Biochemist: The target is an HTH arsR-type domain-containing protein from Betaproteobacteria, possibly just one domain of it, and the starting design is a 64-residue minibinder.

Target: MNNSDEVFEALAACFRVLSEPTRLKIMHAVCEKEMSVSQIVEELGATQTNISRHLGLMHRGGVLLRRKQGSQVYYRLADAAMADICRSVCSRIAGQLDARQPLRGALMKLMPRKRAAARPAPSRAAR

Starting design: MSIAAEYLRQYDGPEDREMARIAERYLERASDIQYAAALLLFYLFRKNGLSPEAFEELVEELFR

Here is the predicted structure of the unmutated complex.
């Protein structure tokens, strides 16, 4: 398999993350902070089994990092770029909708806050 | 400036800047799926250190 095939496989893996509403909600929930499985379940209002399945897929796909502490398992985004991409797509979709459409208002509420934009710089571990 | 432009332009490497310019040419006429795919390709090419030439070929193929 050549490098082009590997790029398409990686692209497909990224699209698998974006092709599921629950995984998008998880990404939105953890975009600025690490969260435990129970916190994610509570925030999304889904079953723990369903959430855990999605978290496993996202972790194996490299989208989330997992950390175990005591009896709790925590997840965070591996790279903030994924949240930036999701925000960009949401903003584009909202910009195409009539202001009267309920979906536009819902999308605007999901976009990142500016007040707490002070994230630590990713560090010089570029690459 | 759009959120996509802010995302694409936050990287300073010369190859990153070239790929950002390429992506921006296509985003205005993109369908929603093409838009997402172009942003994801940019992410993947940056992450893996791949060339702007290969990026442009794939983006052109994506938008055909």

How do they sit together?

Structural biologist: All structures and outcomes here are computed, not measured. The binder's third helix lies across a hydrophobic target surface that includes Leu11, Cys14, Phe15, Met82 and Ile85. Its first helix runs beside the target's Asp84 to Ser88, and its fourth reaches Val7 and Phe8. This design is our template until a mutant improves on it.

Biochemist: The binder's Leu41, in helix 3, touches the target's Leu11. Would L41V strengthen binding?

Structural biologist: No, it is predicted to weaken it. The mutant has no reliable placement on the target. Valine may be too short to reach Leu11, and it is less comfortable in a helix.

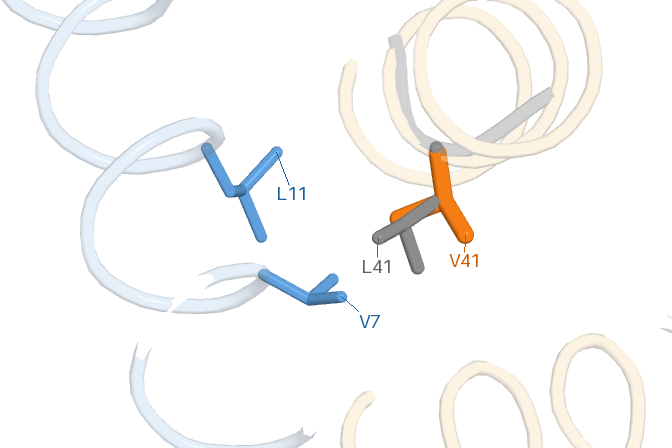
L41V overlaid on the template's pose near target Val7 and Leu11, with the old side chain gray, the new one orange and target residues blue. Here and below, any dashes link polar atoms that lie close in one sampled model; only those that persist from model to model count as bonds in the text.

Biochemist: On the same helix, Leu44 rests against the target's Ala10, Leu11 and Cys14. Is L44A a better binder than the template?

Structural biologist: It is a poorer one in the predictions, with an uncertain pose. A lone methyl group probably leaves that hydrophobic patch uncovered.

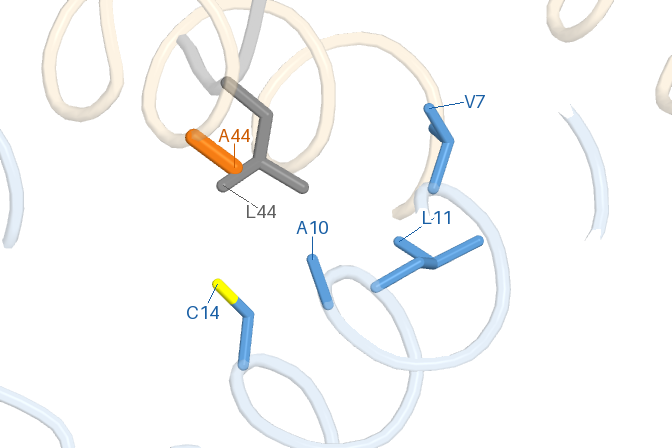
L44A beside target Val7, Ala10, Leu11 and Cys14.

Biochemist: Leu39, also in helix 3, contacts the target's Ile85. Does L39K help or hurt?

Structural biologist: It is predicted to hurt, and no dependable complex emerges. Lysine brings a charge to a nonpolar contact, where shedding water is likely to be costly.

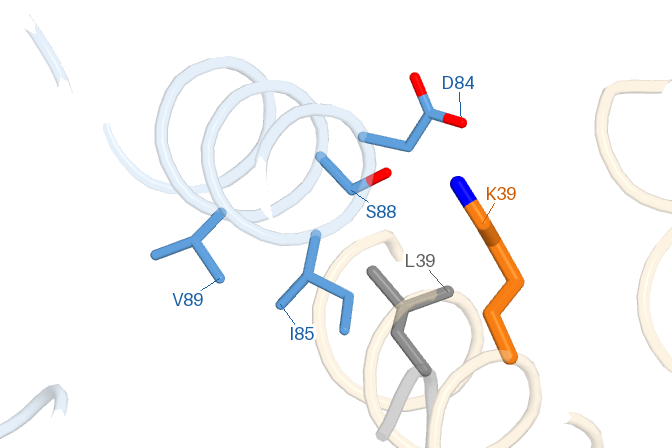
L39K with target Asp84, Ile85, Ser88 and Val89.

Biochemist: The binder's Leu40 nestles among the target's Leu11, Cys14, Phe15, Leu18, Met82 and Ile85. Is L40Y tighter or looser?

Structural biologist: Looser, as modelled, and its position is unresolved. The pocket may have little room for a ring and little to offer a hydroxyl.

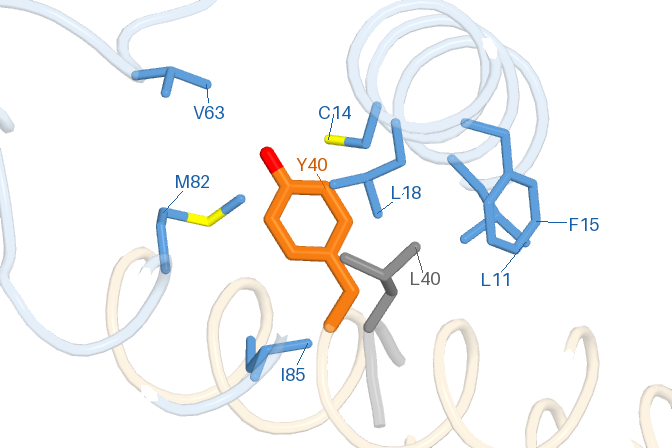
L40Y among target Leu11, Cys14, Phe15, Leu18, Met82 and Ile85.

Biochemist: Suppose L39K, at the Ile85 contact, comes with L58I in helix 4, where leucine touches the target's Val7 and Phe8. Would binding get stronger?

Structural biologist: No, weaker binding is expected, again without a trustworthy pose. L39K already does that alone, so we cannot judge L58I.

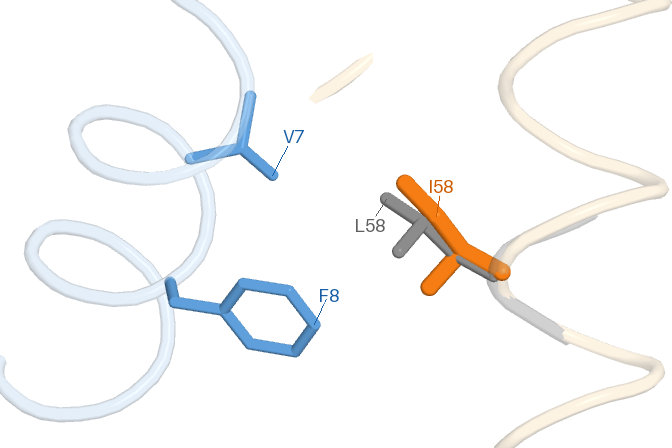
L58I overlaid on the template's pose near target Val7 and Phe8.

Biochemist: In helix 1, Gln10 hydrogen-bonds to the target's Asp84. Does Q10Y make a better binder?

Structural biologist: It makes a poorer one, computationally, with no clear docking position. Tyrosine can donate a hydrogen bond, but its long, rigid ring probably cannot put the donor where glutamine does.

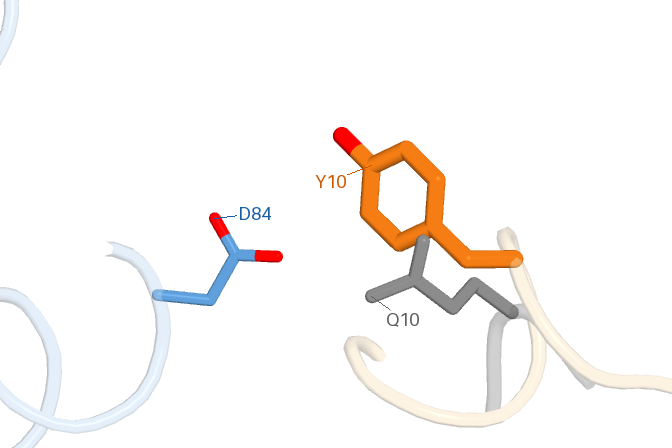
Q10Y overlaid on the template's pose near target Asp84.

Biochemist: Back to Leu39 and the target's Ile85. Does L39I help or hurt?

Structural biologist: The prediction is that it hurts, leaving the pose in doubt. Since both lysine and isoleucine fall short, I infer that leucine's shape matters here as well as its hydrophobicity.

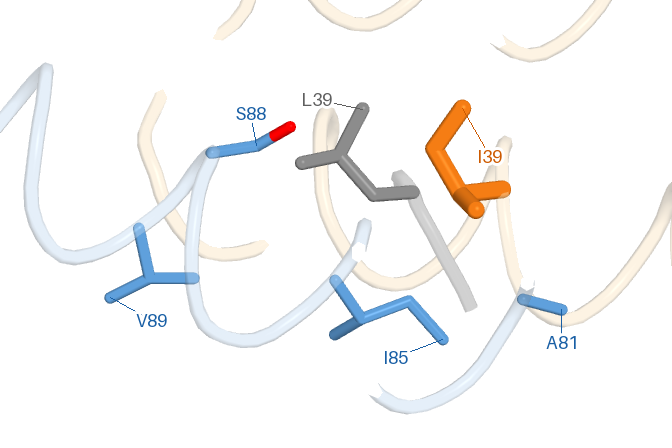
L39I with target Ala81, Ile85, Ser88 and Val89.

Biochemist: And the same swap at Leu44, against the target's Ala10, Leu11 and Cys14? Is L44I tighter or looser?

Structural biologist: Tighter, by prediction, so it becomes the template. Isoleucine meets the same three residues, so the contacts alone don't explain the gain. It keeps the bulk that alanine lacks, and its branching may fit more snugly.

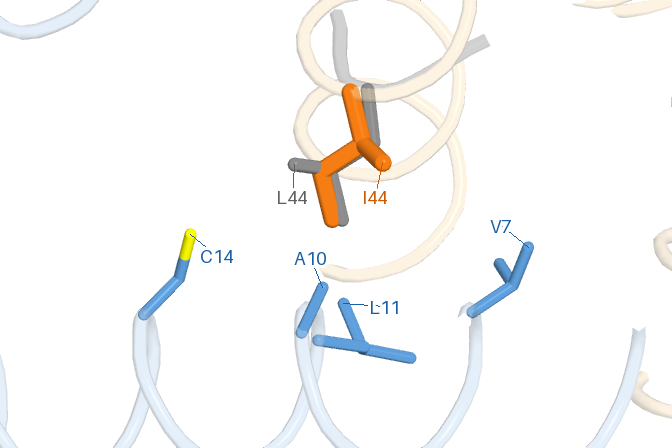
L44I beside target Val7, Ala10, Leu11 and Cys14.

Biochemist: In this template, Ile3 in helix 1 lies against the target's Arg87, Ser88 and Ser91. Asp32 in helix 3 forms a salt bridge with Arg92 and a hydrogen bond with Gln96. Would I3V with D32N strengthen binding?

Structural biologist: Yes, predicted binding gets much stronger, and both swaps join the template. Val3 keeps the same neighbors, while Asn32 hydrogen-bonds to both Arg92 and Gln96. The salt bridge is evidently dispensable in this combination, but the contacts don't account for so large a gain, and neither swap can take the credit alone.

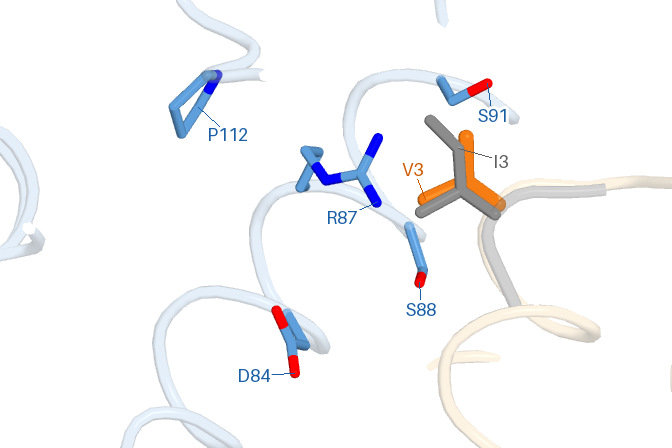
I3V with target Asp84, Arg87, Ser88 and Ser91.

Biochemist: Leu40 still occupies the pocket around the target's Phe15 and Met82. Is L40R a better binder?

Structural biologist: It is a far poorer one in the calculations, with no credible pose. Burying a long, charged side chain among nonpolar residues is probably very expensive.

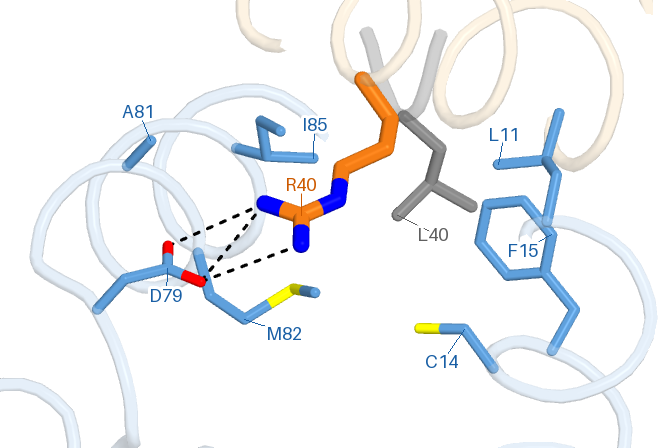
L40R among target Leu11, Cys14, Phe15, Met82 and Ile85.

Biochemist: Tyr7, in helix 1, covers the target's Ala81, Asp84 and Ile85. Does Y7Q help or hurt?

Structural biologist: It is expected to hurt badly, and the binder cannot be placed with confidence. A flexible, polar glutamine likely cannot replace the ring's broad surface.

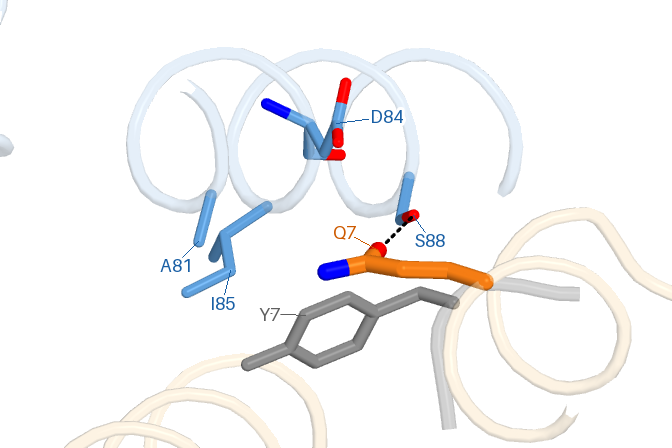
Y7Q with target Ala81, Asp84, Ile85 and Ser88.

Biochemist: Val3 sits against the target's Arg87, Ser88 and Ser91. Is V3D tighter or looser?

Structural biologist: Much looser, as modelled. Asp3 still touches both serines, hydrogen-bonding to Ser91 and making a backbone hydrogen bond with Ser88. But it loses Arg87, despite their opposite charges. The new bonds apparently don't repay the loss of nonpolar contact.

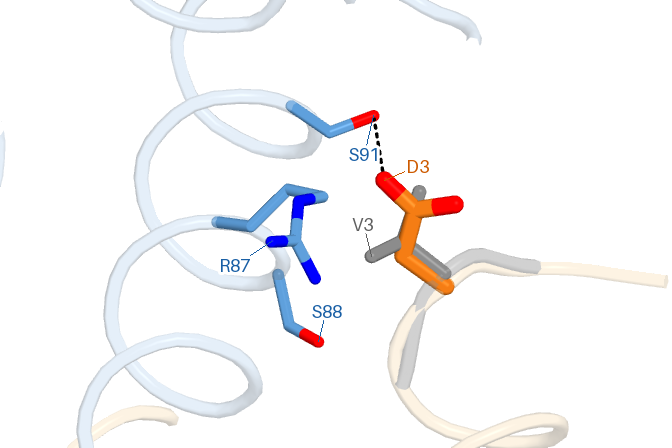
V3D with target Arg87, Ser88 and Ser91.

Biochemist: Would V3Y, replacing that same valine, strengthen binding?

Structural biologist: No, predicted binding stays about the same, so the template keeps valine. Tyr3 retains all three neighbors, reaches the target's Met111 and makes a backbone hydrogen bond with Ser88. The site seems to tolerate size, provided there is nonpolar surface to lay against Arg87.

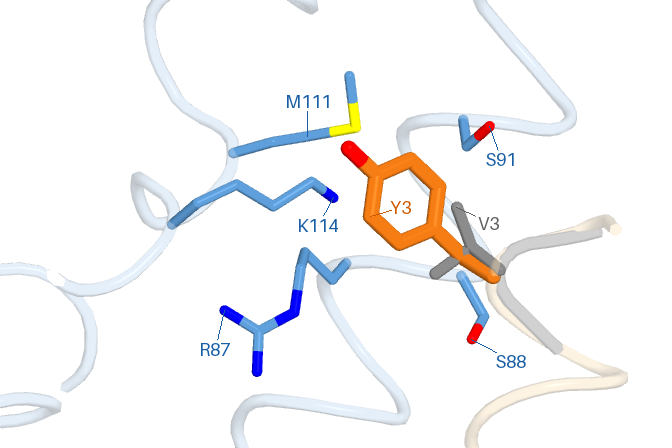
V3Y with target Arg87, Ser88, Ser91 and Met111.

Biochemist: Now pair V3T, at that site, with E6D in the same helix, where Glu6 forms a salt bridge with the target's Arg87. Is that a better binder?

Structural biologist: No, it is predicted to be far poorer. Thr3 has only a backbone hydrogen bond with Ser88, and the shorter Asp6 holds no lasting contact with the target. Both positions let go of Arg87, which may explain the drop, though we cannot apportion it between the swaps.

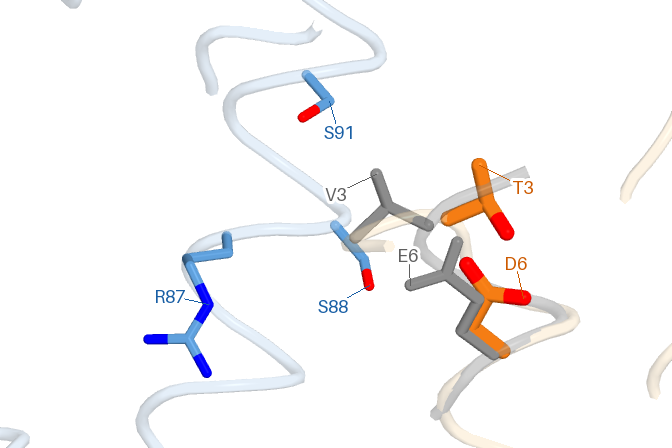
V3T and E6D with target Arg87, Ser88 and Ser91.

Biochemist: Over in helix 4, Leu58 contacts the target's Val7 and Phe8. Does L58A help or hurt?

Structural biologist: It helps in the predictions and enters the template. Ala58 only grazes those residues, but the binder's Ala37 now reaches the target's Leu11, and its Glu61 meets Phe8. Removing bulk may let the surrounding surfaces settle closer.

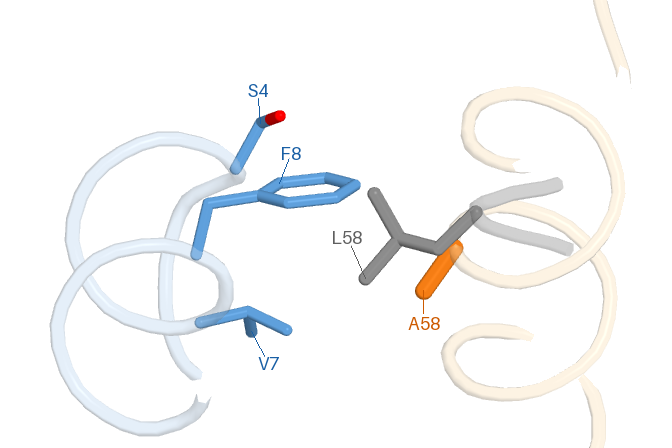
L58A near target Ser4, Val7 and Phe8.

Biochemist: Ala30, in the loop before helix 3, makes a backbone hydrogen bond with the target's Arg92. Is A30D tighter or looser?

Structural biologist: Far looser, by computation, and the pose becomes unreliable. An acid near arginine sounds attractive, but the existing bond uses the backbone. Aspartate might disturb the loop that positions it, though that is a guess.

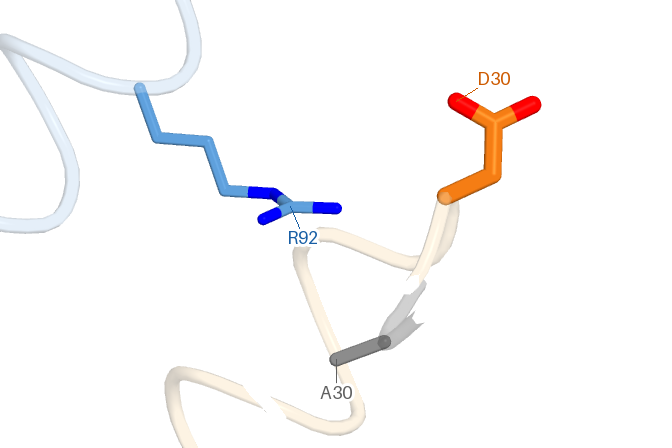
A30D overlaid on the template's pose near target Arg92.

Biochemist: Return to Leu40, in the target's pocket between Leu11 and Ile85. Would L40F strengthen binding?

Structural biologist: No, it is expected to weaken it greatly. Phe40 touches the same residues as leucine, and the binder's Leu50 gains a contact with the target's Met1, so no lost contact explains the result. With tyrosine and arginine also losing, I infer that the pocket suits leucine's size and shape.

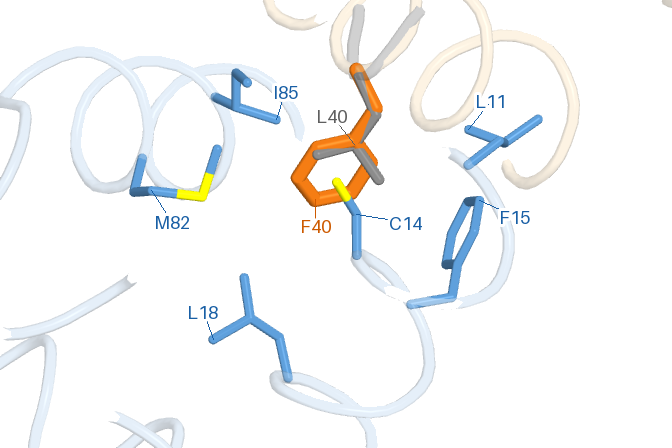
L40F among target Leu11, Cys14, Phe15, Leu18, Met82 and Ile85.

Biochemist: Which design comes out best overall?

Structural biologist: The one carrying I3V, D32N, L44I and L58A. It is predicted to bind far better than the start, with a confidently modelled interface.

Final design: MSVAAEYLRQYDGPEDREMARIAERYLERASNIQYAAALLLFYIFRKNGLSPEAFEEAVEELFR

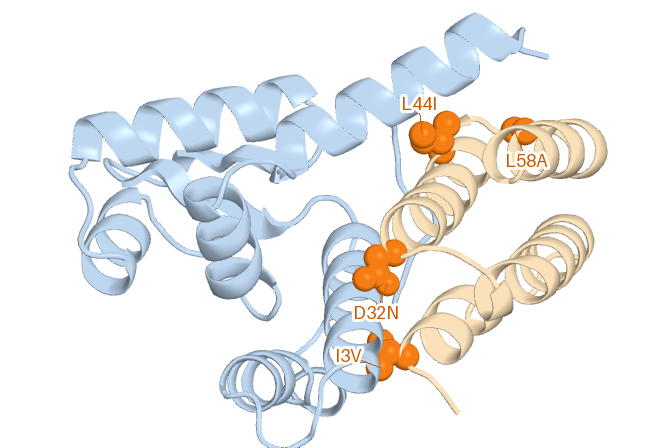
The final complex, with the target pale blue, the binder pale orange and side chains that differ from the start as orange spheres.

Biochemist: So what does this target want from a binder?

Structural biologist: The predictions favor a closely fitted hydrophobic face on the binder's helix 3: leucine at 40 in the central pocket, leucines at 39 and 41 against the target's Ile85 and Leu11, and isoleucine at 44. Nearby, a small alanine at 58 does better than leucine.

On helix 1, they favor Tyr7 over the target's Ile85, Gln10 bonding to Asp84, and nonpolar surface at position 3, from valine or tyrosine. Glu6 is worth keeping, although its evidence comes from a paired swap. Toward the target's Arg92, they favor Ala30 and Asn32, the latter supported only together with Val3.

They argue against charge at binder positions 3, 30, 39 and 40, rings at 10 and 40, and trimming the side chains at 7, 41 or 44.